# Shaping a minibinder against a phosphoadenosine phosphosulfate reductase family protein

The target is a phosphoadenosine phosphosulfate reductase family protein from Enterobacteriaceae, and the sequence used here may be a single domain of it.

Target sequence: MSDTLLTEKILTGENVLRAAIARIEWIFETFPSVCLSFSGGKDSTVLFHLVAEVARRRKRHFSVLFIDWEAQYRCTIEHIQKMREMYHDVTETFYWVELP

The starting design, a minibinder of 80 residues: DEEEEKFLREIRRYSRALRRILLVFFRALRRNPDSLARNGDVVAFILIYRDDDGSDSFAVIEYDKKTKKFRITEFRLSSN

Computed backbone of the complex, before any changes:
């Protein structure tokens, strides 16, 4: 039932950013529906920018799944709204998942 | 919940950090399975997370809406 993950550990020395972008491009080429898991943190925000940039170049759209991991609602809501406004041209749906 | 317990057993091989994330996706997709995908039956989720050893990992989580199965591909961002 559960598949063994095909774990691929890729080390790209001086081109870490380019490697991340290449993986994002592969994802858009391979999957018709793409969803970015977004936590509102710094690393997640960098990933959001990268995914959105690739989506724009490829004339694609993606959805965003926000997971309120830390329950920091006030600052996080404003940040999410800014990201949504900034990238409305390439994002479709923002989903909000609350943790119990 | 039997389905959640079965899922947790299936993902025991992964790090604690990844298991927490997978559980969030499992619960979210059970609540609203069709809201996350508009085209086709497979949705790819892209995430970055801090693994148990402190390294940053990039993962793609594939979810098949028909089979309700996940396929996870990890890409490490740091050297071994």
């Amino acid at each position: 039932m559960s598949d063994t993950l095909l774990t691929e550990k890729i080390l790209t020395g001086e081109n870490v950013l380019r490697a991340a972008i290449a993986r994002i491009e592969w994802i858009f080429e391979t999957f018709p529906s793409v969803c970015l898991s977004f936590s509102g943190g710094k690393d997640s925000t960098v990933l959001f920018h990268l995914v959105a940039e690739v989506a724009r170049r490829r004339k694609r759209h993606f959805s965003v799944l926000f997971i309120d991991w830390e329950a920091q609602y006030r600052c996080t809501i404003e940040h999410i709204q800014k990201m949504r406004e900034m990238y409305h041209d390439v994002t479709e749906t923002f989903y909000w998942v609350e943790l119990p | 919940d039997e389905e959640e317990e079965k899922f947790l057993r299936e993902i025991r091989r992964y790090s604690r950090a990844l298991r927490r994330i997978l559980l969030v996706f499992f619960r979210a997709l059970r609540r609203n399975p069709d809201s996350l995908a508009r085209n086709g039956d497979v949705v790819a989720f892209i995430l970055i997370y801090r693994d148990d050893d402190g390294s940053d990992s990039f993962a793609v989580i594939e979810y098949d809406k028909k089979t309700k199965k996940f396929r996870i591909t990890e890409f490490r961002l740091s050297s071994n």

The site includes a target strand running from Ser33 to Ser37. To one side lie helices bearing Arg23, Ile27, Asp43 and Leu47, and a loop bearing Phe31. To the other lie strands bearing Leu65, Ile67, Tyr95, Val97 and Leu99. The binder pairs its first strand with the Ser33 strand, sets its sheet against the helices, and lays its second helix over the other strands.

All structures and outcomes here are computed predictions, not laboratory measurements. Each trial makes one or more replacements in the binder and compares the variant with the reference, meaning the best design so far.

## The binder's sheet and second helix

Problem 1. Evaluate Asn39Val/Val43Ser/Ser79Thr: better binder, worse binder, or equivalent?

Solution. A worse binder, by prediction. In the reference, binder Asn39 rests on target Pro32 and makes a backbone hydrogen bond to target Ser33, which binder Val43 also touches. Binder Ser79 has no lasting contact. The variant cannot be placed reliably on the target, so contacts cannot show which replacement is responsible. The starting design remains the reference.

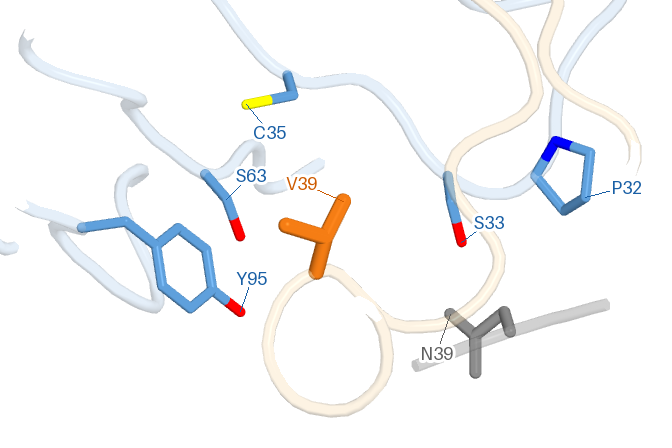
Asn39Val, with the variant laid onto the earlier pose, shows the old side chain in gray, the new in orange, and target residues including Pro32 and Ser33 in blue. Each close-up shows one of several predicted models, with close polar atoms joined by dashes; the text counts only contacts that most of the models share.

Problem 2. Might the Phe25Val/Asp56Leu/Val60Gln variant be expected to bind the target more poorly?

Solution. No; it is predicted to bind far better, and becomes the reference. On the binder's second strand, Asp56 sits close to target Asp43, a like charge, whereas leucine packs there with no charge. Gln60 keeps valine's contact with target Ile27. In the binder's helix, Phe25 lies against target Ser37, Leu65 and Ile67, while valine only grazes the first two. Relief of charge repulsion is a plausible cause, though no replacement is tested alone.

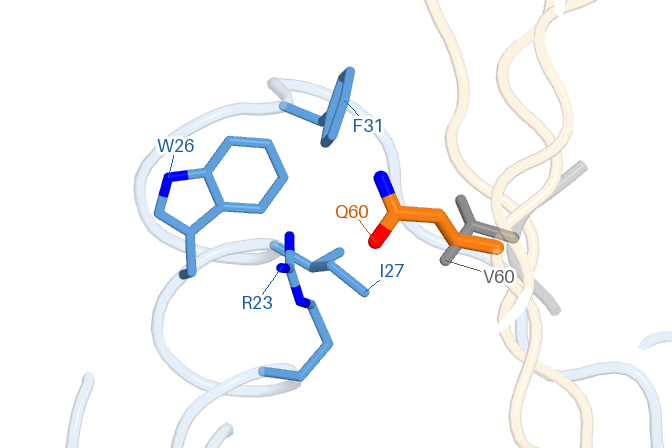
Val60Gln beside target Arg23, Trp26, Ile27 and Phe31.

Problem 3. Assuming the Leu47Gly variant were built, would it beat the reference at binding the target?

Solution. Most likely yes, according to the prediction, and it is carried forward. Either residue at this first-strand position only brushes target Ser37 and Leu47. The gains appear in the binder's helix, where Val24 and Val25 now pack against target Leu65, and Arg27 against target Val97. Removing the side chain may let that helix settle closer.

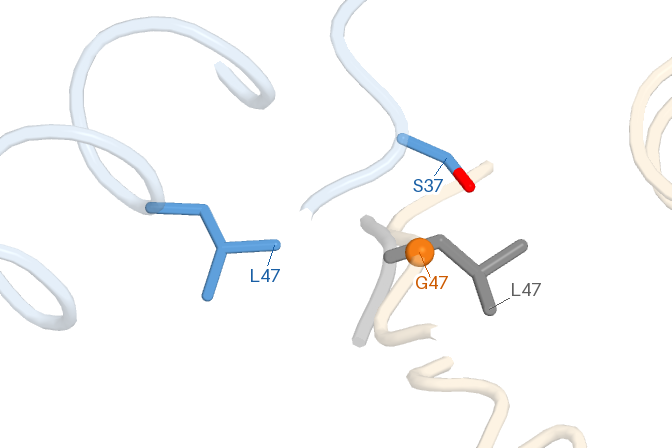
Binder Leu47Gly near target Ser37 and Leu47.

Problem 4. Is Val24Ala/Phe58Leu harmful or helpful?

Solution. Helpful to predicted binding, and both replacements join the reference. Helix position 24 keeps target Ile67 and trades Leu65 and Val97 for Leu99. On the second strand, Phe58 touches target Arg23, Ile24, Ile27 and Leu47, while leucine meets Ala20. Binder Leu77 also gains target Ala19 and Ala20, although binder Asn39 loses its hydrogen bonds. Smaller side chains may allow a closer fit, but their separate effects are unknown.

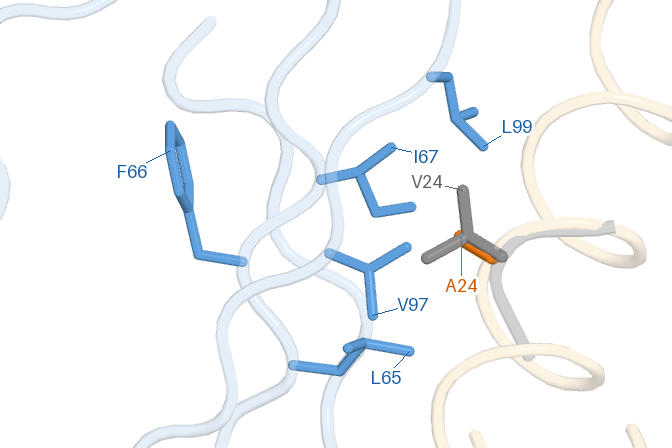
Val24Ala among target Leu65, Ile67, Val97 and Leu99.

## Around target Phe31 and Ile67

Problem 5. Rank Glu62Leu against the reference: which binds the target more strongly?

Solution. Neither; their predicted binding looks equivalent, and the reference stays. Glutamate and leucine at this second-strand position both lean on target Phe31. The carbon stem of glutamate may already supply the contact that the ring can use.

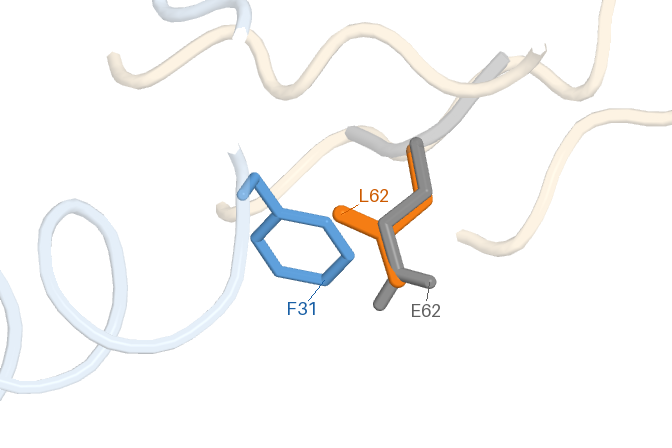
Glu62Leu next to target Phe31.

Problem 6. Evaluate Ile21Tyr: better binder, worse binder, or equivalent?

Solution. Equivalent, as modelled, so isoleucine stays. This helix residue touches target Ile67, and tyrosine keeps that contact while reaching target Ser37. The longer reach brings no evident benefit.

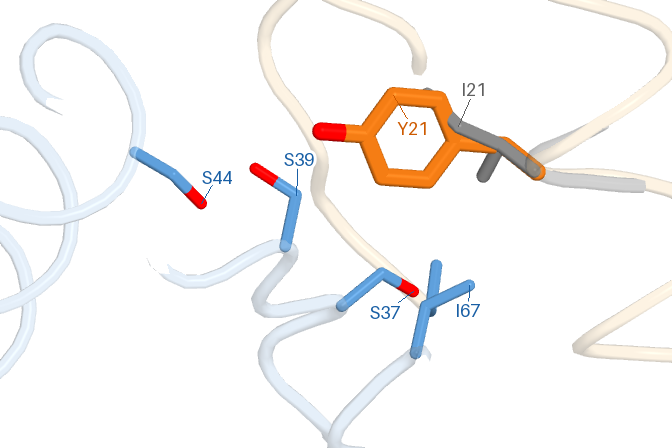
Ile21Tyr near target Ser37, Ser39, Ser44 and Ile67.

Problem 7. Might the Ala44Leu variant be expected to bind more poorly?

Solution. No; similar binding is expected, and the reference is unchanged. Binder Ala44 touches target Phe31 and forms backbone hydrogen bonds with target Ser33 and Cys35. Leucine preserves these and adds target Ile27. The backbone pairing, which both residues provide, may matter more than the extra packing.

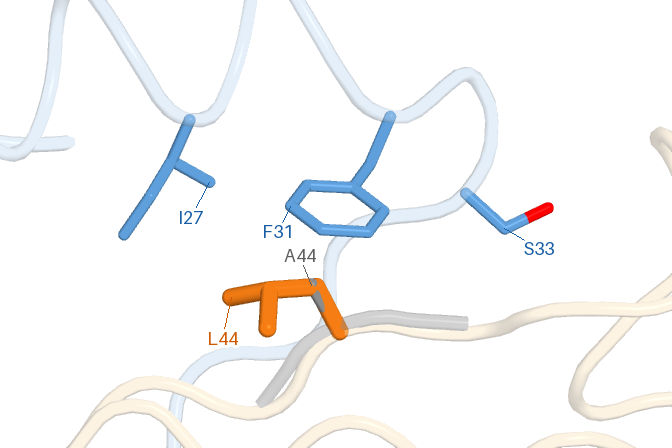
Ala44Leu beside target Ile27, Phe31 and Ser33.

Problem 8. If Ile21Leu/Leu23Phe were built, would it beat the reference?

Solution. Probably not; they are predicted to be even, and neither replacement is kept. In the binder's helix, Leu21 has a looser hold on target Ile67 than isoleucine does. Phe23 covers target Leu99 just as leucine does, while binder Arg27 loses that contact. These hydrophobic exchanges seem tolerated together.

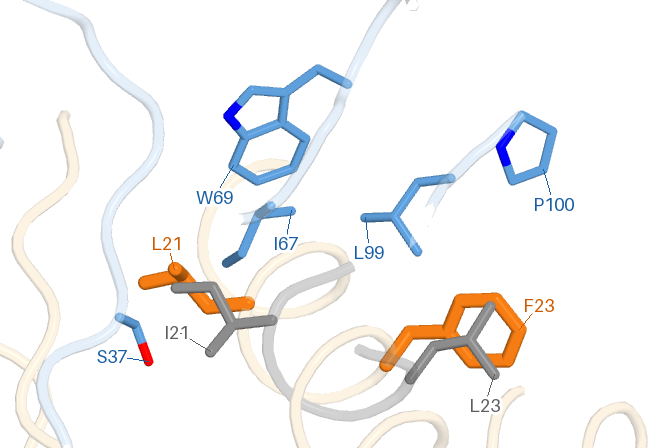
Ile21Leu/Leu23Phe with target Ser37, Ile67, Trp69 and Leu99.

Problem 9. Is Ala24Leu harmful or helpful?

Solution. Harmful, the prediction suggests, so alanine stays. Leucine retains target Ile67 and Leu99 and adds Trp69 and Val97, but binder Leu23 and Arg27 both come away from target Leu99. A bulky residue here probably shifts the helix at its neighbors' expense. One side chain can touch more of the target while the design as a whole fares worse.

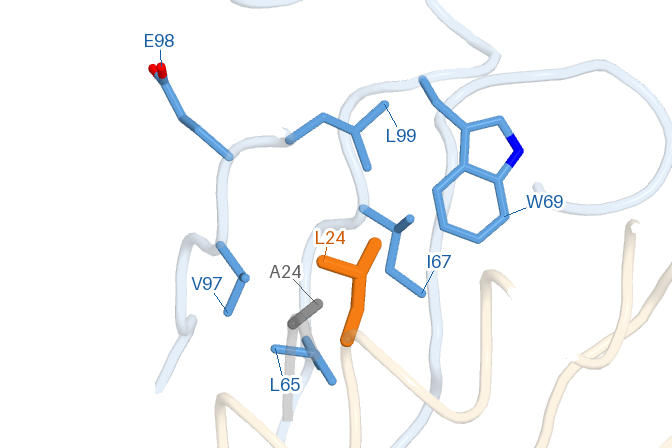
Ala24Leu among target Ile67, Trp69, Val97 and Leu99.

## Beside target Asp43

Problem 10. Rank Val25Lys/Ile48Lys against the reference: which binds more strongly?

Solution. The reference, by a large predicted margin, so it stays. Binder Ile48, on the first strand, packs against target Asp43, Ser44 and Leu47, and binder Val25 skims target Ser37 and Leu65. With the lysines, no dependable bound arrangement emerges. Burying charges may cost more than any attraction to target Asp43 repays, though neither lysine can be singled out.

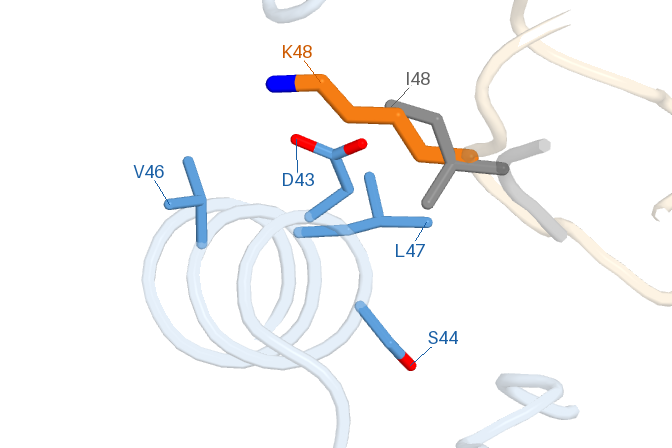
Ile48Lys near target Asp43, Ser44, Val46 and Leu47.

Problem 11. Evaluate Ile48Leu/Glu62Ala: better, worse, or equivalent?

Solution. Equivalent in computed binding, and not adopted. Binder Leu48 holds target Asp43 and Leu47 but gives up Ser44, and binder Leu56 slips off Asp43. Ala62 still reaches target Phe31, which again suggests that the glutamate's charge is dispensable.

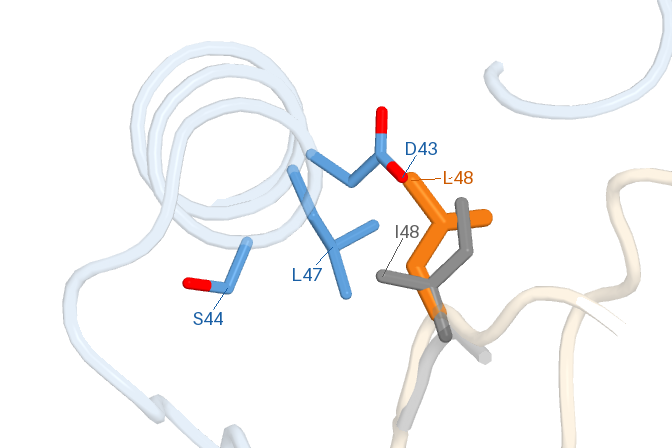
Ile48Leu beside target Asp43, Ser44 and Leu47.

## The binder's loop and its flanks

Problem 12. Might Arg31Asn/Asn32Asp be expected to bind more poorly?

Solution. No; predicted binding is similar, and the reference stands. At the end of the binder's helix, Arg31 hydrogen bonds to the backbone of target Trp96, whereas asparagine bonds to target Tyr95. Loop position 32 touches that tyrosine either way, but binder Ser35 and Leu36 lose it. The gains and losses may cancel.

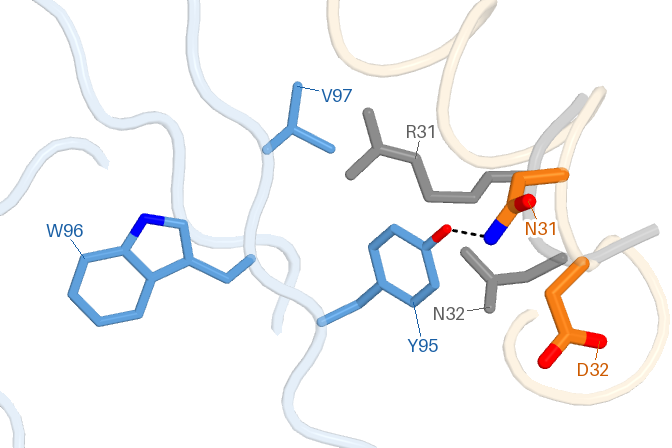
Arg31Asn/Asn32Asp by target Tyr95, Trp96 and Val97.

Problem 13. Assuming Arg31Asn/Val42Ile/Ala44Val were built, would it beat the reference?

Solution. Probably not; they are modelled as even, so nothing is carried forward. This time binder Asn31 finds no stable partner. On the first strand, Ile42 keeps valine's contact with target Phe31, and Val44 adds target Ile27 and Val34 with its backbone pairing intact. As with leucine, moderate growth at position 44 appears acceptable.

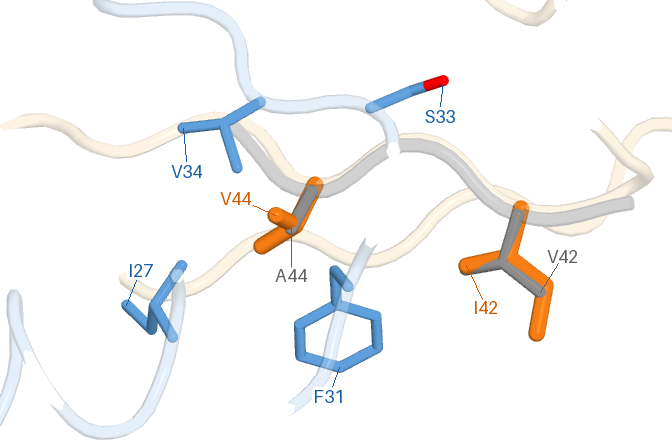
Val42Ile/Ala44Val with target Ile27, Phe31, Ser33 and Val34.

Problem 14. Is Val42Gln harmful or helpful?

Solution. Neither, going by the prediction, and valine stays. Glutamine lies against target Phe31 as valine does. The position may be exposed enough for a polar tip to stay in water while the stem touches the ring.

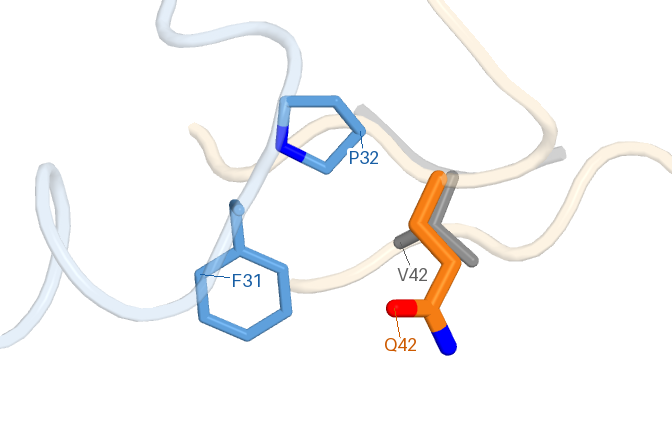
Val42Gln next to target Phe31 and Pro32.

Problem 15. Rank Arg31Phe/Val42Thr/Ala44Tyr against the reference: which binds more strongly?

Solution. The reference is predicted to, and is retained. Binder position 31 loses its hydrogen bond to target Trp96, and Thr42 makes only glancing contact with target Phe31. Tyr44 keeps the strand pairing and extends to target Trp26 and Ile27, while binder Gln60 loses Ile27. The tyrosine may crowd this spot, but the other replacements could share the blame.

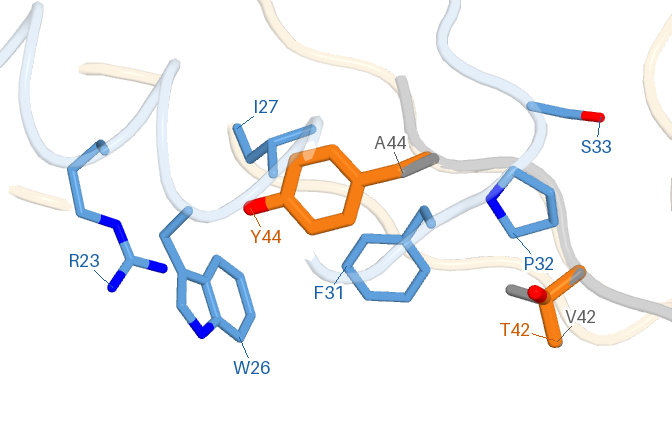
Val42Thr/Ala44Tyr among target Trp26, Ile27, Phe31 and Ser33.

Problem 16. Evaluate Ser35Ala/Asn39Ser: better binder, worse binder, or equivalent?

Solution. Equivalent by prediction, leaving the reference in place. In the binder's loop, Ala35 exchanges serine's hydrogen bond to target Tyr95 for simple packing, and Ser39 keeps asparagine's contact with target Pro32. That hydrogen bond seems inessential, perhaps because water competes for it.

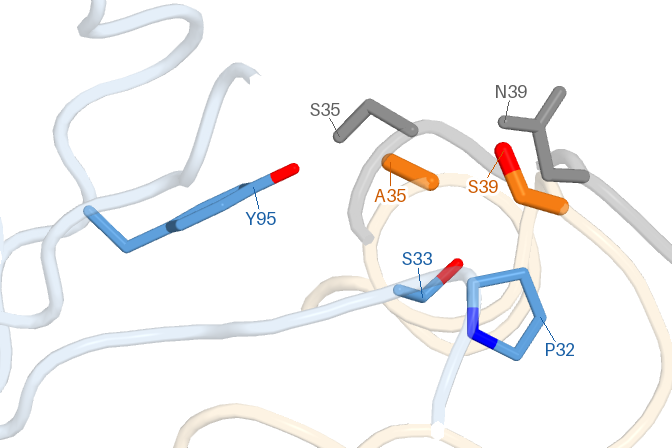
Ser35Ala/Asn39Ser near target Pro32, Ser33 and Tyr95.

## The target's helices and the paired strands

Problem 17. Might Phe75Asp be expected to bind more poorly?

Solution. No; comparable binding is expected, and phenylalanine stays. On the binder's third strand, the ring rests against target Arg23, whereas aspartate forms a salt bridge with it. Arginine can partner either an aromatic ring or an acid, and here the two seem of similar value.

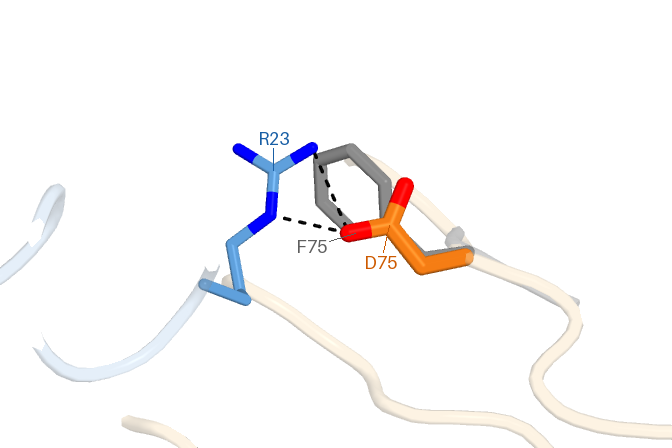
Phe75Asp beside target Arg23.

Problem 18. If Ile48Val were built, would it beat the reference?

Solution. Probably not; the prediction puts them level, and isoleucine stays. Valine preserves the contacts with target Asp43, Ser44 and Leu47. Together with the leucine and lysine variants, this suggests that nonpolar character matters more here than exact shape.

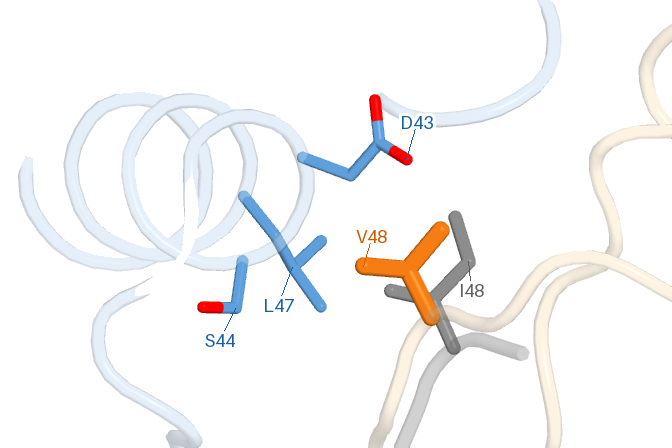
Ile48Val with target Asp43, Ser44 and Leu47.

Problem 19. Is Ala28Glu/Ala44Trp harmful or helpful?

Solution. Very harmful to predicted binding, so both alanines stay. Trp44 still touches target Phe31 but loses the backbone hydrogen bond with target Ser33, and binder Val42 leaves Phe31. In the helix, Glu28 adds target Tyr95 but brings a charge beside hydrophobic target Leu65, while binder Asn32 and Ser35 lose Tyr95. Frayed strand pairing, a poorly placed charge, or both could explain the drop.

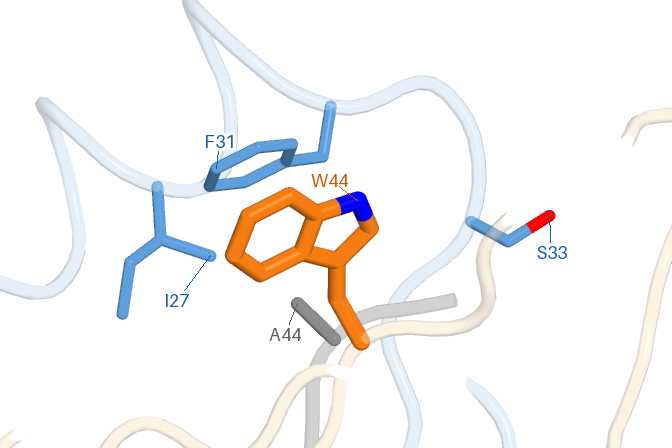
Ala44Trp near target Ile27, Phe31 and Ser33.

## What this target wants from a binder

The best design is the variant from trial 4, which carries Val24Ala/Phe25Val/Leu47Gly/Asp56Leu/Phe58Leu/Val60Gln. It is predicted to bind far better than the start, with a confidently modelled interface.

Final sequence: DEEEEKFLREIRRYSRALRRILLAVFRALRRNPDSLARNGDVVAFIGIYRDDDGSLSLAQIEYDKKTKKFRITEFRLSSN

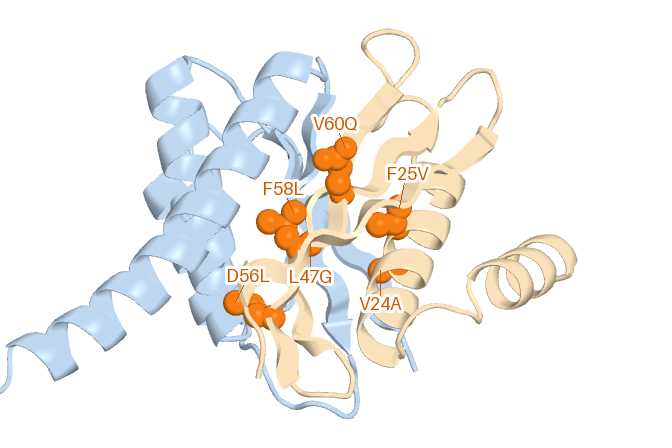
The whole final complex, with the target pale blue, the binder pale orange, and side chains that differ from the start as orange spheres.

The predictions favor a paired strand with snug, largely nonpolar packing on either side. Binder positions 44 and 46 bond through their backbones to target Ser33, Cys35 and Ser37, with binder Phe45 and Ile46, neither of them varied, supplying hydrophobic contacts. Position 44 accepts alanine, valine or leucine. Tyrosine and tryptophan there appear only in poorer variants, though always with other replacements.

Along the binder's helix, which covers target Leu65, Ile67 and Leu99, the predictions favor alanine over leucine at 24 and tolerate aliphatic or aromatic residues at 21 and 23. Small, uncharged residues look safest at 25 and 28. Glycine is favored over leucine at strand position 47, possibly because it makes room for this helix.

Near target Asp43, the favored designs carry leucine instead of an acid at binder position 56, and isoleucine, leucine or valine at 48. Binder Leu58 and Gln60 meet the target helix bearing Ala20 and Ile27, although their individual worth is untested. Binder positions 35, 42, 62 and 75 accept quite different chemistry with little predicted effect.

The predictions argue most directly against bulk at binder position 24. Less certainly, since the evidence comes from combined replacements, they also argue against large rings at 44, an acid at 56, lysine at 25 or 48, and glutamate at 28.